# Shaping a nanobody against the helices of YmcA

A glutamate on one helix of the target lay where two loops of a starting nanobody met, with a tyrosine from one loop and a leucine from the other resting against it. That target was the cell fate regulator YmcA from Alicyclobacillus, possibly a single domain of it.

Target sequence: MDRNELWAEAEELADLLLKCPEIEAYLEAEASLREDAAAQAKMARLRELQEEIGTFQARQVPEAYYAHLIQEAESLLDELEKIPIVQAFLEAQQAVNDLLQEVTDRLAAAVRQRMHPHPPVQGTHTDHPPPSI

Starting nanobody: QVQLQESGGGSVQPGGSLTLSCAASGYTFSKYGVGWFRQAPGKENEGVAAILSLNGGTTYADSVKGRFTISRDNAKDTVYLRMNSLKPEDTAIYYCASYLGLNGDDAEPLYWGQGTQVTVSS

Co-folded model of the target and the binder:
């Protein structure tokens, strides 16, 4: 088997995936989110807070000293979660992740099935005794 | 006071199953992402699975894909890790941790549980 042929088929699969509605929805939602200045400002502030909180935690500062930063981050997350384009982006991101996971699972199952022309016998895995007892 | 408490650990034979639970209190659980992490003896802490609060989005480490399933019950403030087809390599202390972020990959965990031991041996 020429591995160049295998890689060519993988590239063709990727091209097909890019035509899936899940990928199109993700790209559209990502572009819309990037153009939403109010959402982008909130996301930028959230990232600043996460970095600042992380610094305090790494220095083992008692939480009471930066609790107000945690509260601000919680408030920003609540605000962001209510913005329709943020909701659409997160849903589209999950749909893409689910699609890619399903593709991976189906490829693995198909290879295993072809390596074992009959399905594995369910009662033969290692968690019960052999029949010869 | 914020608390995360793991339970459901134990000993099991290879190929067996366990379900871990992570119960949360003292904060608005539904706004936090939750991740499961594990540390085997002599190894670094590694992420196992994570679930987002908003849409239930999940991610898994490659080593556990297809064997482990993370799920969330916001009414009970609890996250579960169902572990099937366990291997000796899964032996570790398992920790749940929560974080603030839109994406679990972007945020360092904020609160950690105490850990629960999982041992897979014949």
């Amino acid at each position: 088997m020429d591995r160049n042929e295998l890689w060519a088929e993988a590239e063709e699969l990727a091209d097909l995936l890019l035509k899936c509605p899940e990928i199109e929805a993700y790209l559209e939602a990502e572009a819309s989110l990037r153009e939403d200045a109010a959402a982008q400002a909130k996301m930028a502030r959230l990232r600043e807070l996460q970095e600042e909180i992380g610094t305090f935690q790494a220095r083992q500062v008692p939480e009471a000293y930066y609790a107000h930063l945690i509260q601000e981050a919680e408030s920003l997350l609540d605000e962001l979660e209510k913005i329709p384009i943020v909701q659409a982006f997160l849903e589209a991101q999950q749909a893409v992740n689910d699609l890619l996971q399903e593709v991976t699972d189906r490829l693995a199952a198909a290879v295993r099935q072809r390596m074992h022309p009959h399905p594995p016998v369910q009662g033969t895995h290692t968690d019960h005794p052999p029949p010869s007892i | 006071q914020v608390q995360l408490q793991e339970s459901g650990g134990g000993s099991v034979q290879p190929g067996g199953s366990l379900t871990l639970s992570c119960a949360a209190s003292g904060y608005t659980f539904s706004k936090y992402g939750v991740g499961w992490f594990r540390q085997a003896p002599g190894k670094e802490n590694e992420g196992v699975a994570a679930i987002l609060s908003l849409n239930g989005g999940t991610t898994y480490a490659d080593s556990v894909k297809g064997r482990f399933t993370i799920s969330r019950d916001n009414a009970k403030d609890t996250v579960y890790l169902r572990m099937n087809s366990l291997k000796p390599e899964d032996t570790a202390i398992y920790y749940c941790a929560s974080y603030l972020g839109l994406n679990g990959d972007d945020a360092e965990p904020l609160y950690w549980g105490q850990g629960t031991q999982v041992t897979v041996s014949s």

Every structure here, and every gain, loss or tie, was computed rather than measured. Residues are numbered sequentially along each chain, without an antibody numbering scheme.

The glutamate was target E74, contacted by binder Y32 in CDR1 and L100 in CDR3. Elsewhere in CDR3, L102 lay against target M43, L77 and L80, while L110 and Y111 reached target Q57, I70 and E63. CDR2 met target E81, L90 and Q94. All mutations were made in the binder, and each variant was built on and compared with the incumbent, the best design so far.

## 1. Y32->L/D106->N/Y111->F

This variant came out behind in the prediction. Binder Y32 and Y111 had hydrogen-bonded to target E74 and E63, respectively, while D106 in CDR3 only grazed target Q50. Neither leucine nor phenylalanine has a hydroxyl to offer a carboxylate, which may explain the loss. However, the variant could not be placed reliably, and no single mutation could be blamed.

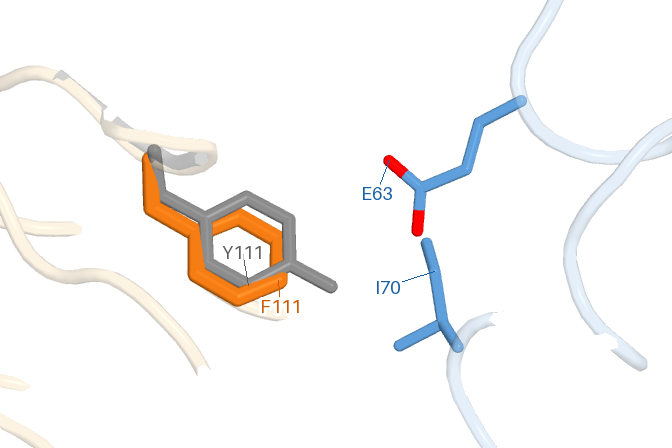
Y111->F near target E63 and I70, laid onto the earlier design's pose, with the old side chain gray, the new one orange and target residues blue. The close-ups each come from a single predicted structure, whose polar contacts are dashed; the text counts only contacts that most of the models share.

## 2. Y32->I

Computed binding went down, and the binding position became uncertain. Isoleucine is shorter than tyrosine, branched near the backbone and unable to donate a side-chain hydrogen bond. It probably could not replace the ring and hydroxyl that had engaged target E74.

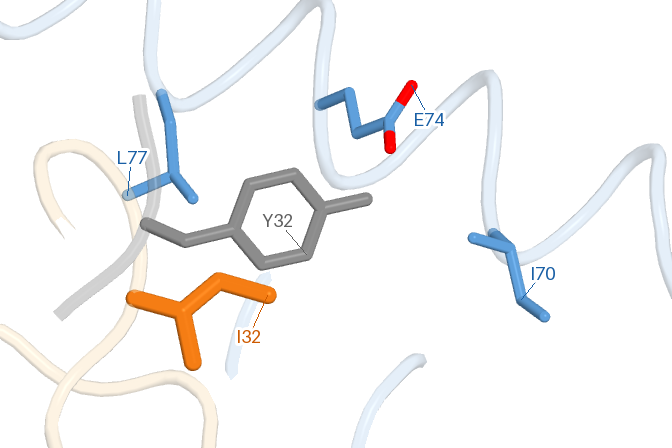
Y32->I with target I70, E74 and L77.

## 3. Y111->R

The predicted effect was negative. Arginine might seem a natural partner for target E63, but no dependable arrangement emerged to show a salt bridge. Tyrosine had provided both a hydrogen bond and a rigid surface against that glutamate, and a flexible charged chain was apparently a poor substitute.

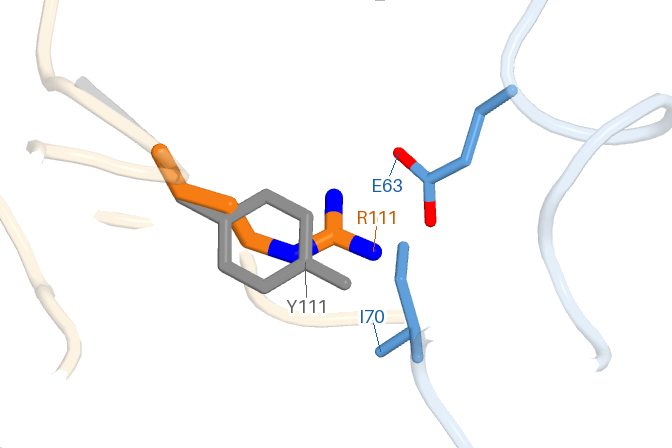
Y111->R near target E63 and I70, laid onto the earlier design's pose.

## 4. L110->F

Phenylalanine came out behind in the prediction. Binder L110 had nestled against target Q57 and I70, with its backbone hydrogen-bonded to Q57. A larger, flat ring may have crowded that arrangement, although the modelled complex was too uncertain to show this.

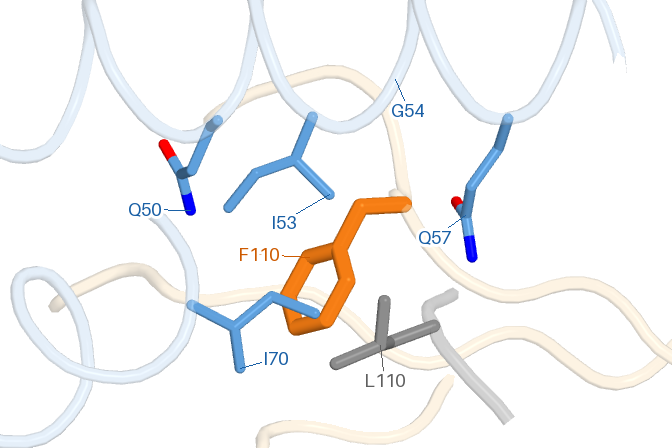
L110->F among target Q50, I53, G54, Q57 and I70.

## 5. L52->T/G101->A/D105->R

Computed binding went up, and the nanobody shifted on the target. Position 52 in CDR2 made no lasting contact with either side chain. In CDR3, A101 brushed target Q50 and L77 much as glycine had, and R105 just reached target N97, where aspartate had made no stable contact.

Alanine may have stiffened the loop, and arginine may have suited an acid-rich target, but these light contacts did not explain the gain. All three mutations entered the incumbent.

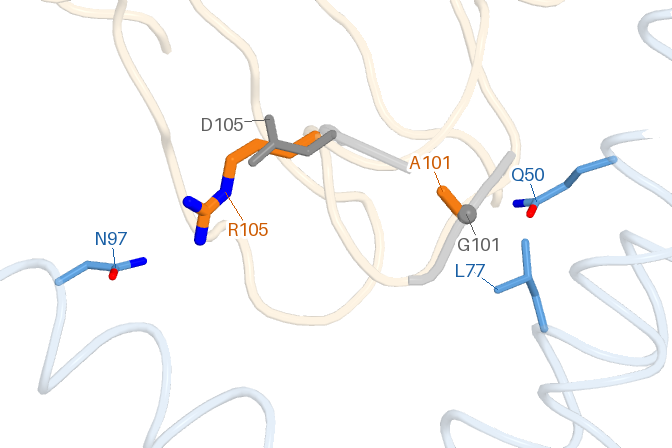
G101->A/D105->R with target Q50, L77 and N97.

## 6. L54->M/L100->W/L110->E

The predicted effect was strongly negative, with no trustworthy placement of the binder. Three interface leucines had changed at once: L54 against target E81 and L90, L100 against target E74 and L77, and L110 against target I70. Tryptophan could have overfilled its space, and glutamate could have put a charge on a nonpolar surface, but their effects could not be separated from that of the methionine.

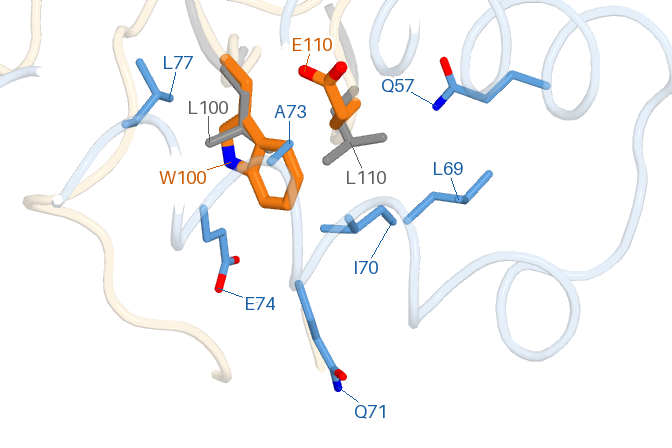
L100->W/L110->E near target Q57, I70, A73, E74 and L77, laid onto the earlier design's pose.

## 7. Y32->F

Computed binding fell. Phenylalanine kept the ring but lost the hydrogen bond to target E74, and its contact with that residue dwindled to a light touch. Only the hydroxyl had been removed, so this suggested that the polar tip mattered, consistent with the earlier leucine and isoleucine variants.

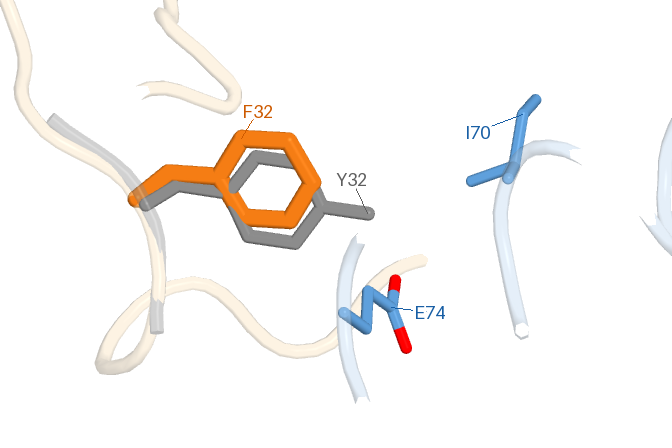
Y32->F beside target I70 and E74.

## 8. L110->I

Isoleucine came out ahead in the prediction and was kept. The backbone hydrogen bond to target Q57 survived, the packing against target I70 was lost, and the binder shifted. The contacts offered no clear reason for the gain, though branching close to the backbone may have favored a better-fitting shape of CDR3.

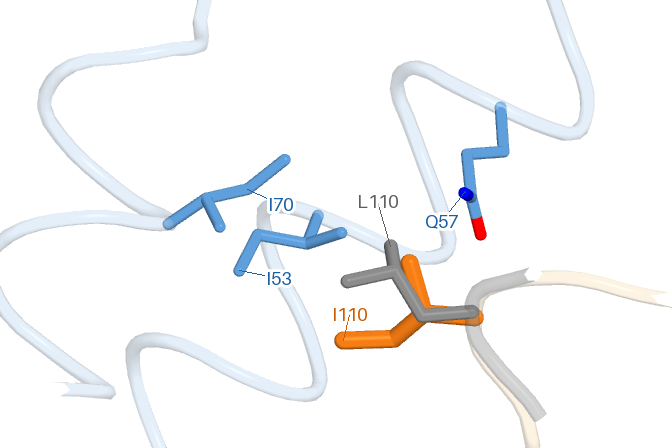
L110->I with target I53, Q57 and I70.

## 9. D106->E/E108->R

The predicted effect was positive, and both CDR3 mutations were carried forward. Neither original residue had held a lasting contact in the incumbent. Now binder E106 lightly reached target R47 and Q50, and binder R108 skimmed target Q50 and E51. Each new side chain lay near an opposite charge, so better electrostatic matching was a plausible cause, although no salt bridge appeared.

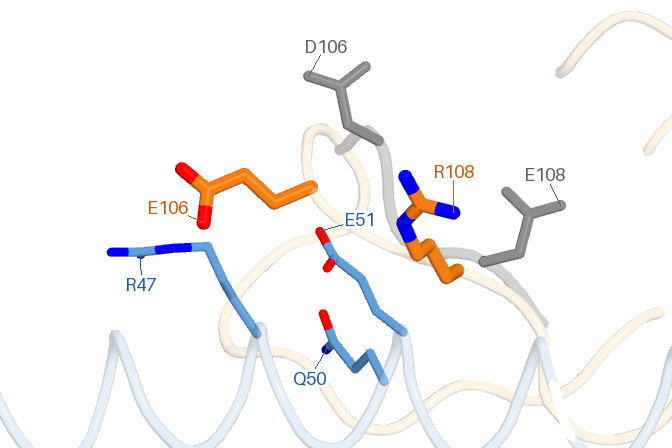
D106->E/E108->R facing target R47, Q50 and E51.

## 10. G57->Y/L102->I/I110->L

This combination came out behind in the prediction. In CDR2, Y57 spread over target Q93, Q94 and N97, where glycine had merely grazed Q94. But I102 kept only target M43 and L80 from a patch in which leucine had also reached L77, V86 and L90. L110 made the same contacts as I110, although it undid an earlier gain.

Binder K31 gained a salt bridge to target D78 and N55 engaged target L90, while binder K65, N103 and Y111 lost contacts. Poorer filling at 102 and the reversal at 110 were both plausible costs.

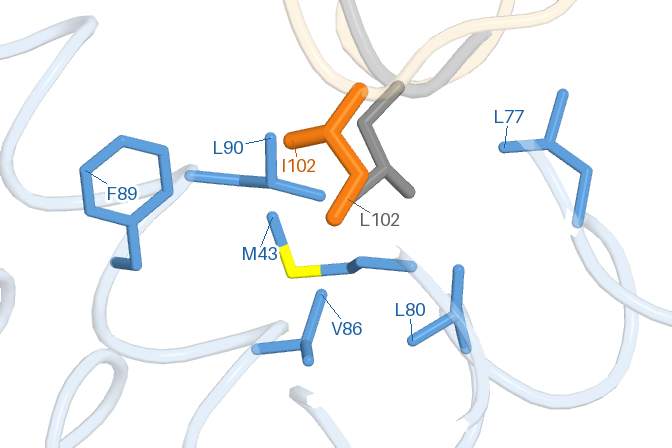
L102->I among target M43, L77, L80, V86, F89 and L90.

## 11. G57->Q/N103->Q/I110->H

Computed binding dropped sharply. Locally, the mutations looked reasonable: Q57 in the binder lay against target Q94, and Q103 in CDR3 preserved the hydrogen bond to target Q93. H110 extended its contacts to target Y66 and I70 and added a hydrogen bond to target Q57.

Elsewhere, binder L100 lost target A73, L102 lost target L80 and K65 lost target Q101. The bulkier residues may have displaced CDR3 from its hydrophobic seat, so that new contacts came at the expense of more useful ones.

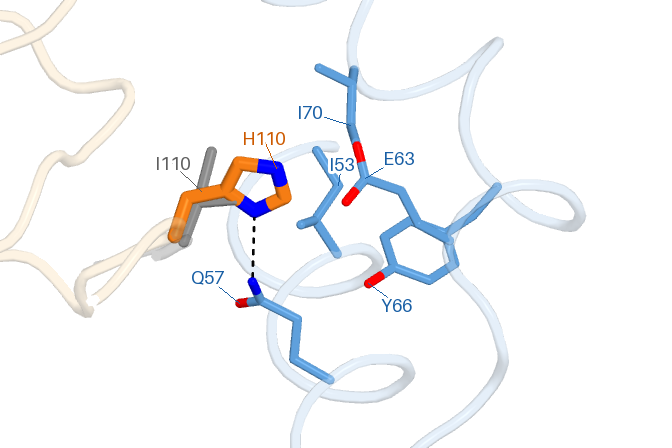
I110->H with target I53, Q57, E63, Y66 and I70.

## 12. L54->G

Computed binding rose, and this variant became the incumbent. Leucine had pressed a nonpolar side chain against target E81, whereas glycine formed a backbone hydrogen bond to it. Removing the side chain probably let CDR2 offer the carboxylate a more suitable partner. The gain came despite the loss of the hydrogen bond between binder N103 and target Q93.

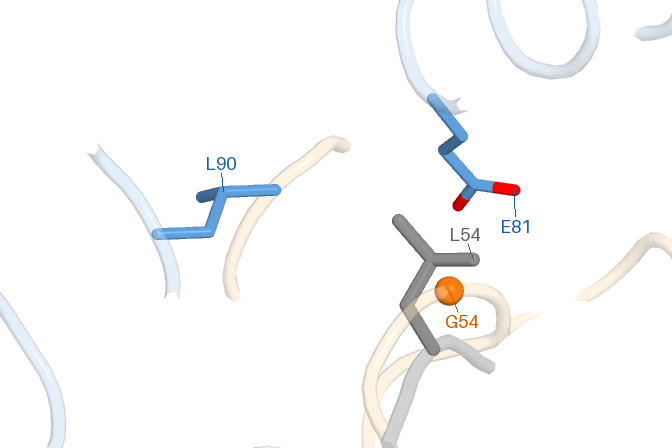
L54->G beside target E81 and L90.

## 13. G104->P

The predicted effect was about neutral, so the incumbent stayed. Neither glycine nor proline made lasting contact with the target from this CDR3 position. The loop appeared to tolerate proline's restricted backbone without benefiting from it.

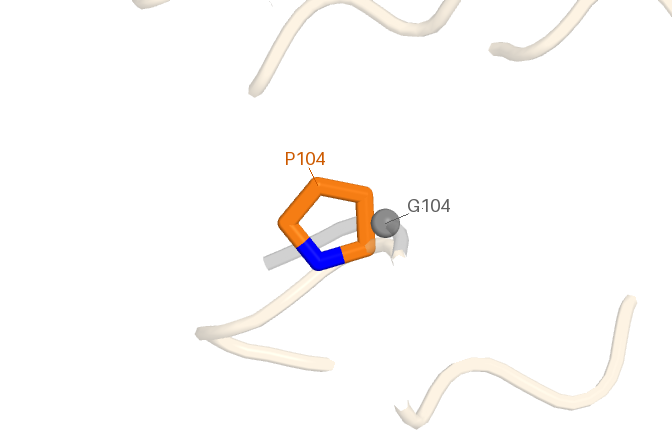
G104->P, with no target residue close enough to be drawn.

## 14. G54->D/G57->L/P109->A

The variant came out behind in the prediction. Binder D54 lost the backbone hydrogen bond to target E81 and brought a like charge close to it, a likely penalty. L57 gained contact with target L90, and A109 in CDR3 brushed target Q57 as proline had. Binder L102 also lost target L80, so the decline could not be assigned to the aspartate alone.

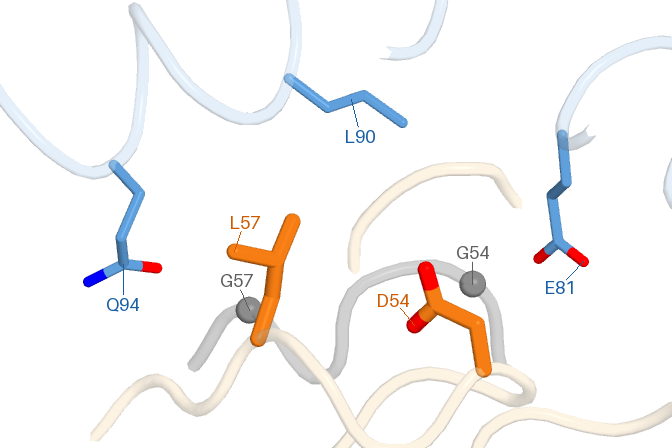
G54->D/G57->L with target E81, L90 and Q94.

## 15. L102->N

The predicted effect was severely negative, and the complex could no longer be modelled with confidence. Leucine had sat among target M43, L77, L80, V86 and L90. Asparagine is similar in size, but its amide needs hydrogen-bond partners that these side chains scarcely offer. This single mutation pointed to position 102 as a hydrophobic anchor.

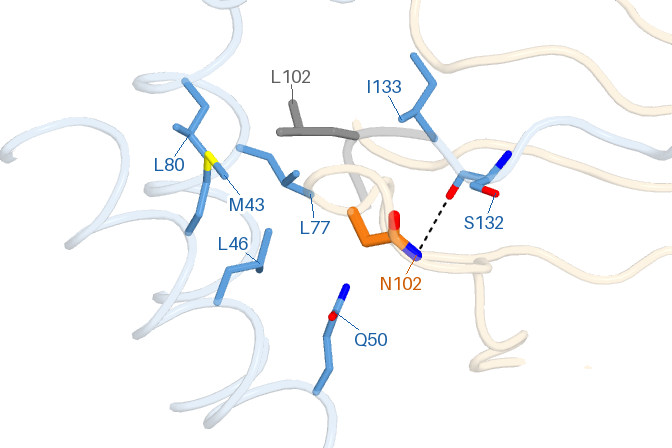
L102->N with target M43, L46, Q50, L77 and L80 among the surrounding residues.

## 16. G57->Y/Y99->F/L102->W

Computed binding went up, and all three mutations were retained. W102 kept target M43, L80, V86 and L90, gave up L77, and reached L33 and F89, suggesting that the hydrophobic patch had room for a large ring system. Y57 now lay against target L90 and E91 and hydrogen-bonded to E91. Position 99 in CDR3 stayed without lasting contact.

As the binder shifted, its N103 settled against target L90 and I110 against target I53. Binder T58 lost its backbone hydrogen bond to target Q94, and R108 left the target's G54. No mutation could take sole credit, and Y57 had already appeared, with different contacts, in the losing variant 10.

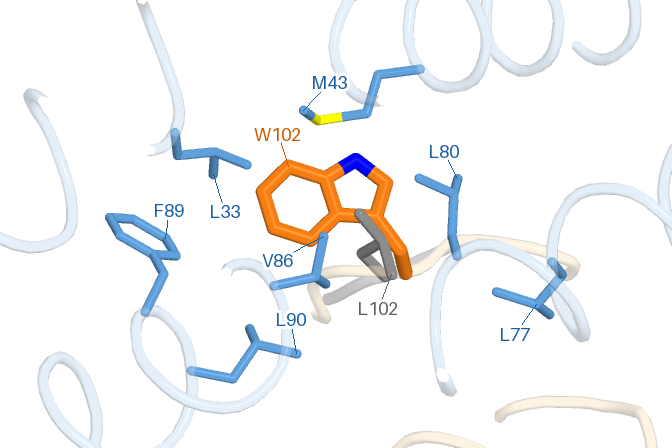
L102->W among target L33, M43, L77, L80, V86, F89 and L90.

## 17. S53->G

Glycine came out behind in the prediction. Binder S53 in CDR2 had hydrogen-bonded to target E81, which glycine hardly reached. Binder Y57 also lost its hydrogen bond to target E91, although T58 regained its backbone bond to target Q94. The serine probably helped position the loop as well as engage the carboxylate.

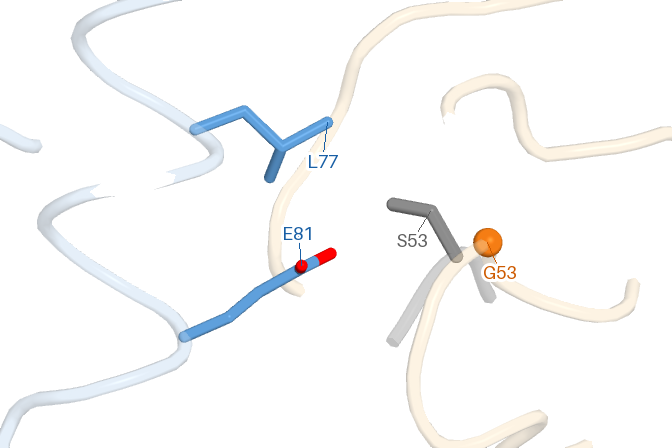
S53->G near target L77 and E81.

## The resulting design

Variant 16 was the best overall, with a confidently modelled interface and predicted binding far ahead of the start. It carried L52->T/L54->G/G57->Y/Y99->F/G101->A/L102->W/D105->R/D106->E/E108->R/L110->I.

Final nanobody: QVQLQESGGGSVQPGGSLTLSCAASGYTFSKYGVGWFRQAPGKENEGVAAITSGNGYTTYADSVKGRFTISRDNAKDTVYLRMNSLKPEDTAIYYCASFLAWNGREARPIYWGQGTQVTVSS

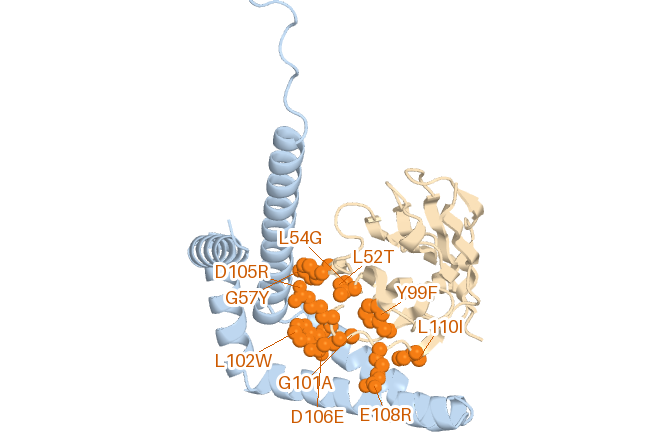
The whole final complex, with the target pale blue, the binder pale orange and side chains that differ from the start shown as orange spheres.

## What this target wants from a binder

The predictions favored a large hydrophobic side chain at binder 102, set among target L33, M43, L80, V86, F89 and L90. Leucine served, and tryptophan was part of the best design. Nearby, binder L100 covered target A73, E74 and L77 while its backbone bonded to target Q50. At binder 110, against target I53 and Q57, isoleucine was preferred to leucine, and leucine to phenylalanine.

Around this core, the predictions favored hydroxyl groups facing the target's glutamates: binder Y32 to E74, S53 to E81, Y111 to E63 and, with less direct support, Y57 to E91. Glycine was preferred to leucine at binder 54. At the rim, binder T58 bonded to target Q94, R105 bonded to target N97 and R108 rested on target Q50, though none was tested alone.

The clearest things to avoid were a polar residue at 102, loss of the hydroxyl at 32 or 53, arginine at 111 and an aromatic ring at 110. Acidic residues at 54 or 110 and tryptophan at 100 appeared only in losing combinations, so the predictions argued against them less firmly.